Minibinder variants against an oak B-like cyclin

The target was a B-like cyclin from Quercus, possibly a single domain of that protein.

Target sequence: MIYTAIDNFYLTDEHLKNSSSRKDSIDEDTETTLRIYGCDLIQESGILLKLPEAVATGQVLFHRFYCKKSFDRFNVKKFAASCLWLASKLEKSPRKARQVLIVFHRIECRMENLPIEHLEIGSQKYHDLKTDLNRTERHILKEMGFKYHNLKTDIY

Starting binder, 94 residues: DVEEFLERFLKKLEDDEITDQDEIKDMLAEIIMAIFDEQEDDDDDDDDDDEEKILIKLLRLLFRFWVNGPSPDGIDKLKEIIRELLEYYKKKRR

Predicted complex (target, then binder):
Amino acid sequence: MIYTAIDNFYLTDEHLKNSSSRKDSIDEDTETTLRIYGCDLIQESGILLKLPEAVATGQVLFHRFYCKKSFDRFNVKKFAASCLWLASKLEKSPRKARQVLIVFHRIECRMENLPIEHLEIGSQKYHDLKTDLNRTERHILKEMGFKYHNLKTDIY
Amino acid sequence: DVEEFLERFLKKLEDDEITDQDEIKDMLAEIIMAIFDEQEDDDDDDDDDDEEKILIKLLRLLFRFWVNGPSPDGIDKLKEIIRELLEYYKKKRR
């Protein structure tokens, strides 16, 4: 069961049937699992960032992005983070990249049952995560545009 | 260069030179990405950042265009927001 608010940019059966992931041979059960996982990441992160109103918006961005893009080629964790970051801006409660990255790092540690580790802002790991956040945000923005997006984005 | 792009985009919208809805979305997304690239290293927590408030208006409009397509009302709002952003940049340059 895919949970989406009916008045918040619902997905049609046609959109799900023709998703890019299905064309990449990711079956329906796997796609559904990844969609639930991504939505759970957005929800948990939104709670920790005190952005309850951005959760629904971020989940809409997430679902619409993956109607056009494949889970095989676009990492669910990275795009969940960027979806929430953009959603905070859309809901007029923007968070800084630093805040988003610290929260998602904490959630990753929690999900793996590892000790919660502080993400050092000057570290190479922080720099890499920030680069990923910016890169994935650009992919979402490009999908909102159109001209530079098709099934072969990595080629162009 | 963002200011020059904004002036050119506004002129094209005012002259009705852009009728392709994908071109409008592409140019709007390009502006938003350029401004995002400029601001991310640093802002402190300032609720009064006029640029960020205007950027959020642009982002919300791009999202609306993405979901529903551009409408004449949406394009009128886009022109208004671009004029607001140009005013901001003029004040910042002095």
């Amino acid at each position: 069961m895919i949970y989406t608010a009916i008045d918040n940019f619902y997905l049609t059966d046609e959109h799900l049937k023709n998703s890019s992931s299905r064309k990449d041979s990711i079956d329906e059960d796997t796609e559904t699992t990844l969609r639930i996982y991504g939505c759970d990441l957005i929800q948990e992160s939104g709670i920790l960032l005190k952005l309850p109103e951005a959760v629904a918006t971020g989940q809409v961005l997430f679902h619409r992005f993956y109607c056009k893009k494949s889970f095989d080629r676009f990492n669910v964790k990275k795009f969940a983070a960027s979806c929430l970051w953009l959603a905070s801006k859309l809901e007029k409660s923007p968070r800084k990249a630093r805040q988003v990255l610290i929260v998602f790092h904490r959630i990753e540690c929690r999900m793996e049952n590892l000790p919660i580790e502080h993400l050092e802002i000057g570290s190479q790991k922080y720099h890499d995560l920030k680069t990923d956040l910016n890169r994935t945000e650009r992919h979402i923005l490009k999908e909102m545009g159109f001209k530079y997006h098709n099934l072969k984005t990595d080629i162009y | 260069d963002v200011e020059e792009f904004l002036e050119r985009f506004l002129k094209k919208l005012e002259d009705d030179e852009i009728t392709d809805q994908d071109e409008i979305k592409d140019m709007l997304a390009e502006i938003i990405m350029a401004i995002f690239d400029e601001q991310e290293d640093d802002d402190d927590d300032d609720d009064d950042d006029d640029e960020e408030k205007i950027l959020i208006k642009l982002l919300r409009l791009l999202f609306r265009f993405w979901v529903n397509g551009p409408s004449p009302d949406g394009i009128d709002k886009l022109k208004e927001i671009i004029r607001e952003l140009l005013e901001y940049y003029k004040k910042k340059r002095r």

All structures were computer models, and all binding outcomes were predicted from them rather than measured.

Mutant 1. The starting binder, the first baseline, received p.Ile56Gly/p.Phe63Ile/p.Val67Tyr in helix 3. Ile56 had rested against the target's Lys89, Lys92 and Pro94, Phe63 against its Leu61, Leu90 and Met144, and Val67 had grazed its Arg64. With these swaps, the binder was expected to bind much less tightly, and they were dropped. No reliable bound arrangement emerged. Glycine removes a side chain and destabilizes helices, and isoleucine lacks phenylalanine's reach, so lost hydrophobic contact was a plausible cause, though no swap could be singled out.

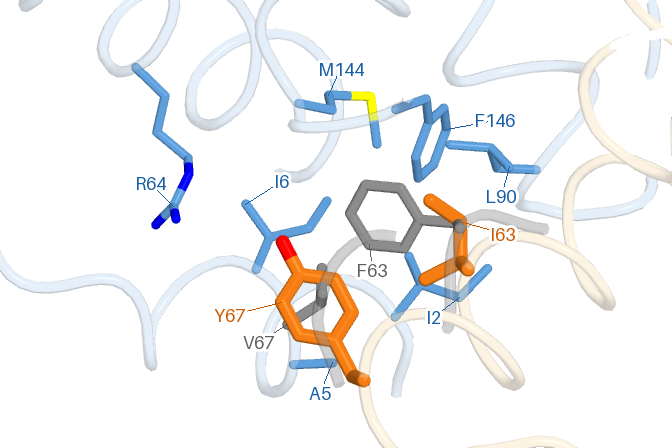
The p.Phe63Ile/p.Val67Tyr sites near the target's Arg64, Leu90 and Met144, with old side chains gray, new ones orange and target residues blue. These views use one predicted model apiece and draw its polar contacts as dashes; the text follows the consensus of the predictions, so the two can differ.

Mutant 2. In p.Asp15Arg/p.Asp26Gly/p.Phe36Leu, Asp15 of helix 1 had no lasting target contact. In helix 2, Asp26 had hydrogen-bonded to the backbone of the target's Lys147, and Phe36 had lain against its Leu86, Lys89, Glu137 and Leu141. Judged against the baseline, this mutant's predicted hold was much firmer, and it became the baseline. Arg15 stayed clear, Gly26 formed a backbone-to-backbone hydrogen bond with the target's Gly145, and Leu36 only skimmed its Lys89, Glu137 and Leu141. Smaller side chains may have let helix 2 settle closer, but the swaps were not separated.

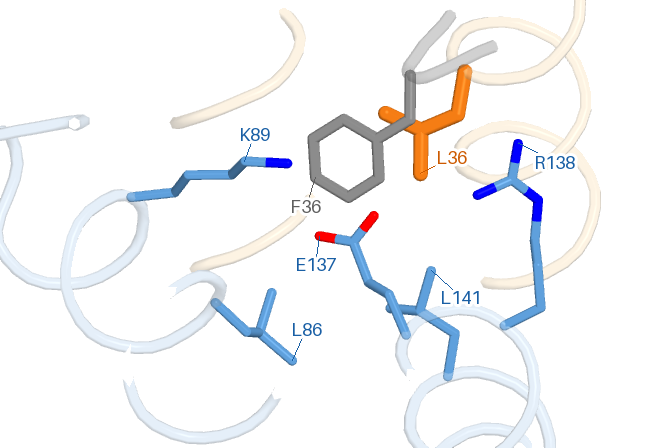
The p.Phe36Leu site with the target's Leu86, Lys89, Glu137 and Leu141.

Mutant 3. Next came p.Glu30Gln/p.Ile32Phe/p.Leu62Gln. In helix 2, Glu30 had been unengaged and Ile32 had leaned on the target's Leu141, while Leu62 of helix 3 had met its Met144. The swaps were predicted to be strongly affinity-reducing and were discarded. Gln30 hydrogen-bonded to the target's Tyr148, but Phe32 hardly reached its Leu141. Gln62 still met the target's Met144, which the binder's Phe63 lost. A bulky ring and a polar amide probably disturbed this hydrophobic patch.

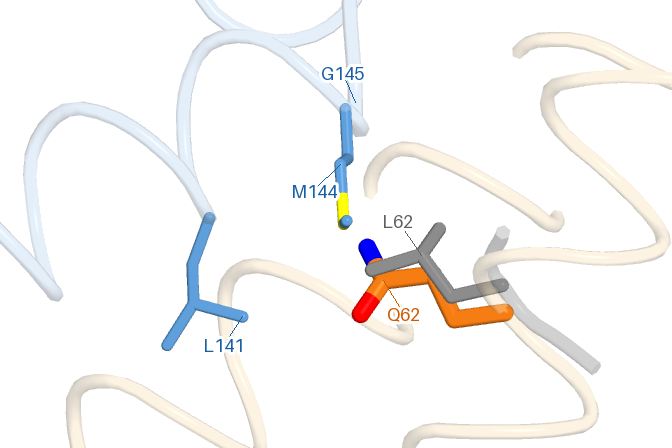
The p.Leu62Gln site with the target's Leu141, Met144 and Gly145.

Mutant 4. The swap p.Asp45Tyr changed an acidic-loop residue that had formed a salt bridge with the target's Lys96. Placed in the baseline, it left predicted binding about where it was and was not kept. Tyr45 hydrogen-bonded to the same lysine through its backbone. The salt bridge seemed dispensable, as exposed ion pairs on flexible loops often are.

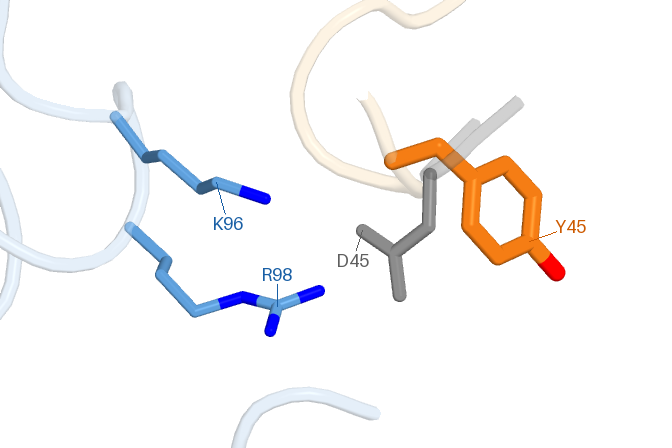
The p.Asp45Tyr site with the target's Lys96 and Arg98.

Mutant 5. In the same loop, p.Asp42Ile replaced a residue whose backbone had hydrogen-bonded to the target's Lys130. The models put this binder roughly on par with the baseline, which was retained. Ile42 made no persistent contact, suggesting that the hydrogen bond had contributed little.

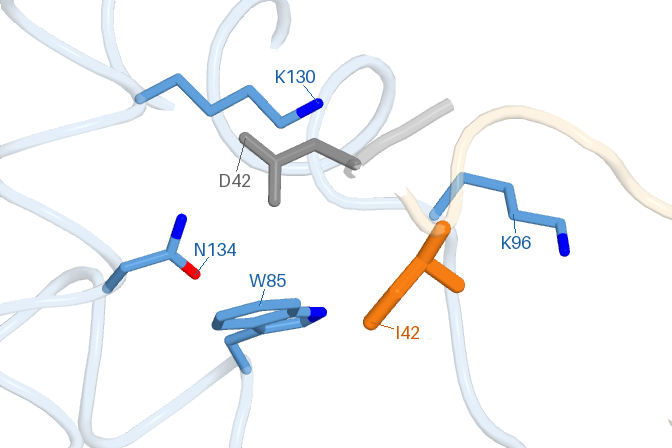
The p.Asp42Ile site with the target's Trp85, Lys96, Lys130 and Asn134.

Mutant 6. Both swaps in p.Asp22Glu/p.Met27Arg lay in helix 2, where Asp22 had brushed the target's Gly145 and Met27 had no regular partner. The modelled interaction was essentially preserved, and neither swap was adopted. Glu22 lightly touched the target's Gly145, Tyr148 and His149, and Arg27 remained free. Both positions appeared peripheral enough to tolerate long, charged side chains.

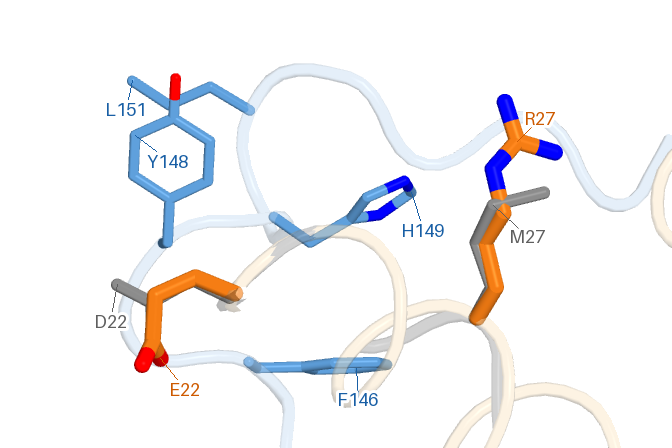
The p.Asp22Glu/p.Met27Arg sites near the target's Phe146, Tyr148, His149 and Leu151.

Mutant 7. The swap p.Ala29Tyr enlarged a helix 2 residue that had just reached the target's Leu141 and Gly145. With it, the binder was expected to bind about as tightly, so the baseline stood. Tyr29 lay against the target's Leu141, Lys142 and Phe146, and the binder's Leu59 gained contact with Leu141. However, the binder's Ile32 and Met33 lost the target's Leu141 and Lys142, respectively. The ring apparently took over its neighbors' contacts for no net gain.

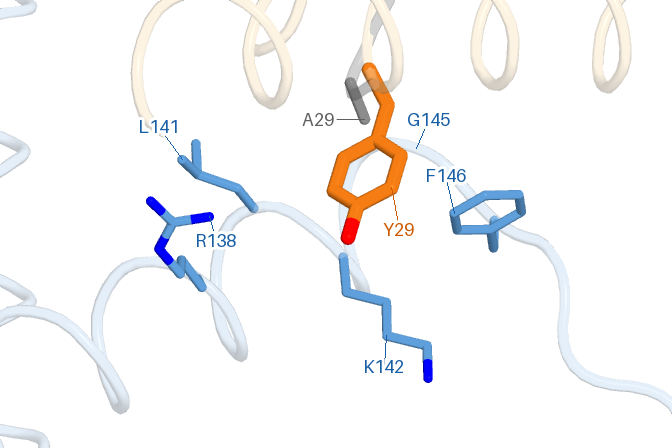
The p.Ala29Tyr site with the target's Leu141, Lys142 and Phe146.

Mutant 8. In helix 3, p.Leu59Ala/p.Leu62Phe replaced Leu59, which had sat against the target's Leu86 and Lys89, and Leu62, which had covered its Met144. The predicted hold was far looser than the baseline's, and the pair was dropped. The complex could not be modelled with confidence. Alanine may have left a cavity, phenylalanine may have crowded the surface, or both.

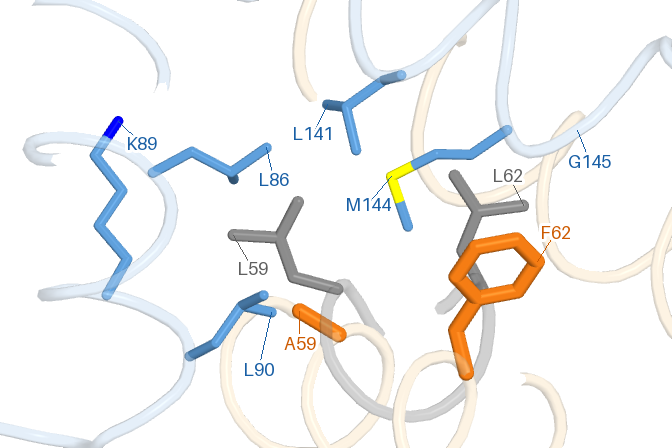
The p.Leu59Ala/p.Leu62Phe sites with the target's Leu86, Lys89, Leu90 and Met144.

Mutant 9. In p.Asp1Tyr/p.Gly26Tyr/p.Phe63Trp, the N-terminal Asp1 had no partner, Gly26 had its backbone bond to the target's Gly145, and Phe63 had nestled among its Leu61, Leu90 and Met144. The set was predicted to be affinity-reducing and was not kept. Tyr1 stayed free, and Tyr26 lost the hydrogen bond, only grazing the target's Gly145. Trp63 kept the old contacts and added the target's Thr57 and Val60. Bulk at position 26 may have hindered the close backbone approach, although the larger ring at 63 could also have fitted poorly.

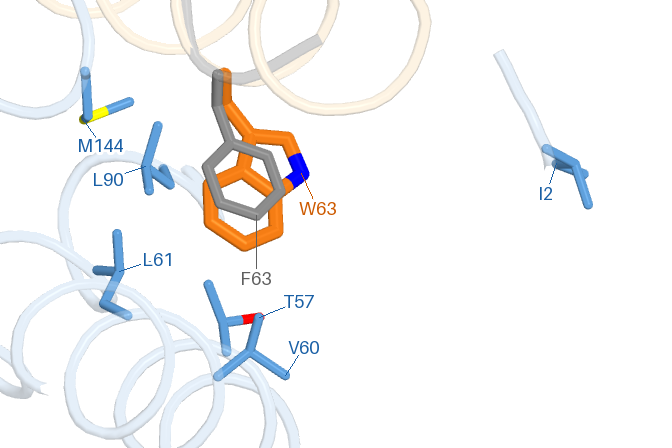
The p.Phe63Trp site with the target's Thr57, Val60, Leu61, Leu90 and Met144.

Mutant 10. The pair p.Leu36Phe/p.Leu59Asp restored the original residue at 36, where leucine had skimmed the target's Lys89, Glu137 and Leu141, and replaced the leucine facing its Leu86 and Lys89. In the baseline, it shifted predicted binding very unfavorably and was rejected. No dependable binding mode was found. Burying a carboxylate beside nonpolar residues is costly, so Asp59 was a likely cause, but this also undid a swap from mutant 2.

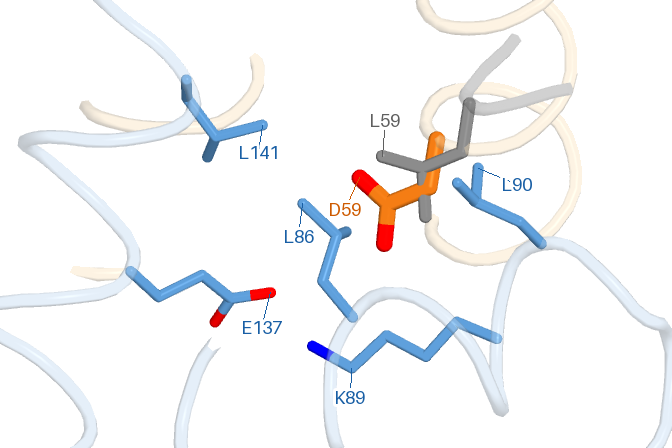
The p.Leu59Asp site with the target's Leu86, Lys89, Leu90, Glu137 and Leu141.

Mutant 11. The swaps p.Glu4Arg/p.Phe5Met altered helix 1 residues that had made no consistent target contact. The binder was computed to be tighter than the baseline and replaced it. Neither new residue engaged the target, so contacts did not explain the gain. An effect on the binder's own fold or charge was possible.

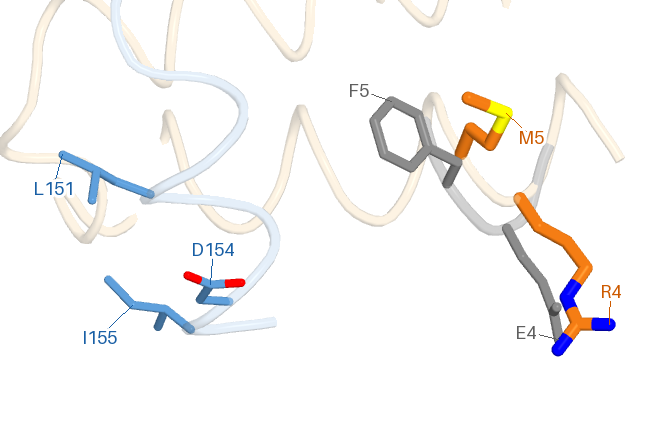
The p.Glu4Arg/p.Phe5Met sites with the target's Leu151, Asp154 and Ile155.

Mutant 12. The single swap p.Glu30Val changed a helix 2 residue with no stable partner on the target. The modelled interaction was strengthened, and this mutant became the baseline. Val30 and the binder's Met33 both gained contact with the target's Phe146, while the binder's Asp44 formed a salt bridge with the target's Lys130. A nonpolar side chain probably suited the aromatic ring better than a carboxylate, extending the hydrophobic interface.

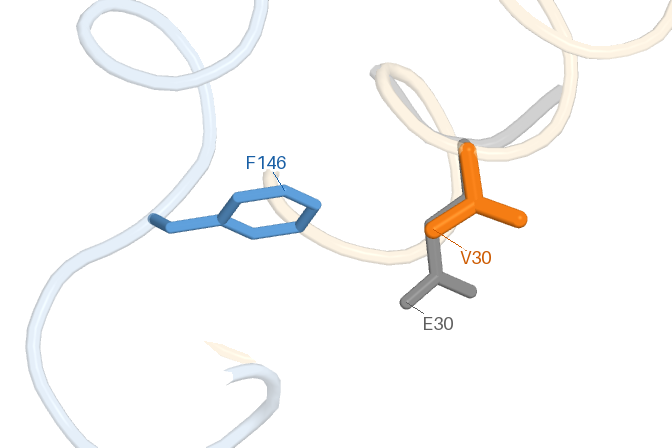
The p.Glu30Val site with the target's Phe146.

Mutant 13. In p.Met27Arg/p.Asp46Leu/p.Leu59Met, Met27 and the loop residue Asp46 had been unengaged, while Leu59 had rested on the target's Leu86 and Lys89. With these swaps, the binder was expected to bind less tightly, and they were discarded. Arg27 brushed the target's Leu151 and Asp154, and Leu46 stayed free. Met59 kept the target's Lys89 but lost its Leu86, and the salt bridge from the binder's Asp44 disappeared. Since Arg27 had been tolerated in mutant 6, a poorer fit of unbranched methionine was a reasonable suspect.

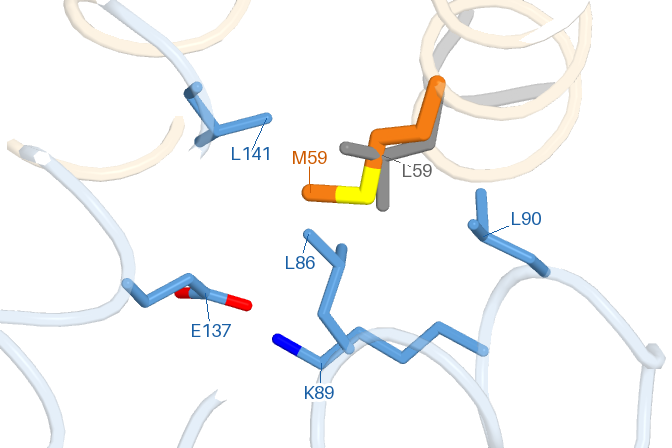
The p.Leu59Met site with the target's Leu86, Lys89 and Leu90.

Mutant 14. The pair p.Met27Phe/p.Leu59Arg again replaced the free Met27 and the leucine against the target's Leu86 and Lys89. Its predicted hold was looser than the baseline's, and it was not adopted. Phe27 reached the target's Ile155. Arg59 kept the old contacts and formed a salt bridge with the target's Glu137, but lay near the like charge of its Lys89. The binder shifted, and its Met33 lost the target's Leu141 and Phe146. New salt bridges from the binder's Asp47 and Glu52 apparently did not offset the repulsion and lost hydrophobic contact.

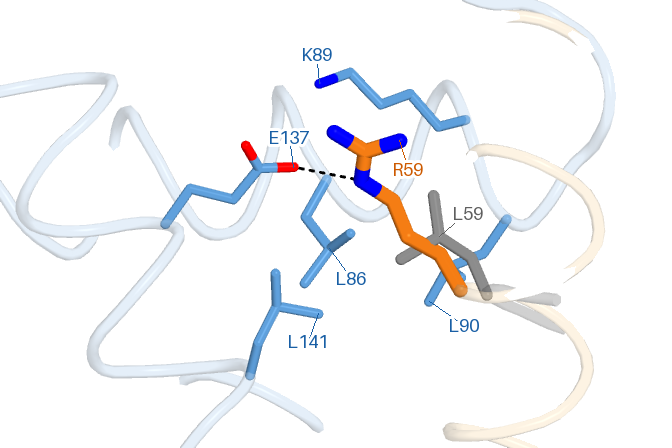
The p.Leu59Arg site with the target's Leu86, Lys89 and Glu137.

Mutant 15. The swap p.Asp22Glu was tested alone, with Asp22 now lying against the target's Lys147. It was predicted to be roughly affinity-neutral and was not kept. Glu22 held the same contact, as might be expected of a similar acid. The binder's Asp44 lost its salt bridge to the target's Lys130, again suggesting that the loop contacts mattered little.

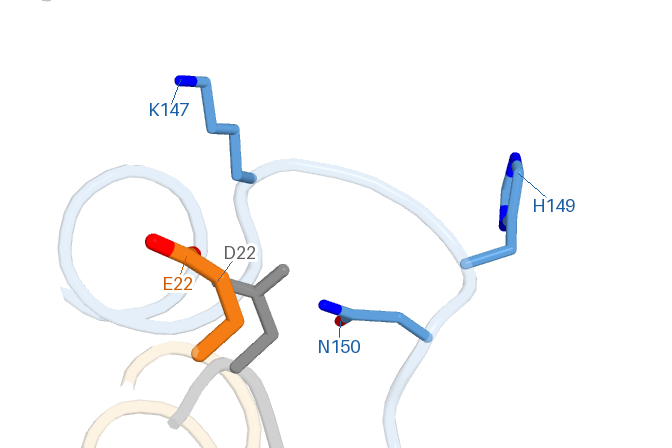
The p.Asp22Glu site with the target's Lys147, His149 and Asn150.

Mutant 16. In p.Met27Arg/p.Leu28Ala/p.Leu59Met, neither Met27 nor Leu28 of helix 2 had engaged the target, while Leu59 had contacted its Leu86 and Lys89. Placed in the baseline, the swaps shifted predicted binding unfavorably and were dropped. Arg27 and Ala28 stayed free. Met59 again lost the target's Leu86, and the binder's Val30 and Met33 lost the target's Phe146. This supported a preference for leucine at 59, though Ala28 may also have loosened the binder's fold.

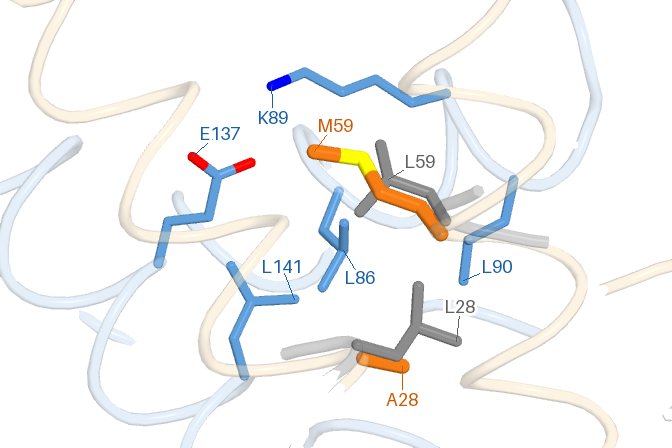
The p.Leu28Ala/p.Leu59Met sites with the target's Leu86, Lys89 and Leu90.

The best design was mutant 12, carrying p.Glu4Arg/p.Phe5Met/p.Asp15Arg/p.Asp26Gly/p.Glu30Val/p.Phe36Leu. It had a confidently modelled interface and was predicted to bind far better than the start.

Final sequence: DVERMLERFLKKLERDEITDQDEIKGMLAVIIMAILDEQEDDDDDDDDDDEEKILIKLLRLLFRFWVNGPSPDGIDKLKEIIRELLEYYKKKRR

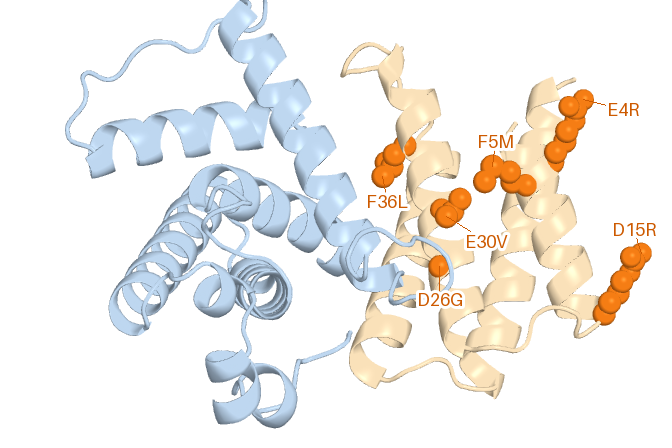
The final complex, with the target pale blue, the binder pale orange and side chains differing from the start as orange spheres.

The predictions favored a closely fitted hydrophobic face on binder helices 2 and 3. In helix 3, Ile56 met the target's Lys89 and Pro94, Leu59 its Leu86 and Lys89, Leu62 its Met144, and Phe63 and Trp66 the patch around its Leu61 and Met144. In helix 2, Ile32 and Met33 covered the target's Leu141, and nonpolar Val30, the only gain isolated to one swap, reached its Phe146. Glycine at 26, bonded to the target's Gly145 backbone, and leucine at 36 were favored as part of a group. The binder's Asp37 paired with the target's Arg138, and its Arg60 bonded to the target's Leu90 backbone, but neither was varied.

The models argued against charge or altered shape at binder position 59, polarity or bulk at 62, resizing Phe63, and large rings at 26 or 32, although all these were tested alongside other swaps. Positions 22, 29, 42 and 45 tolerated the changes tried, and extra contacts or salt bridges were not enough to improve predicted binding when existing hydrophobic contacts were lost.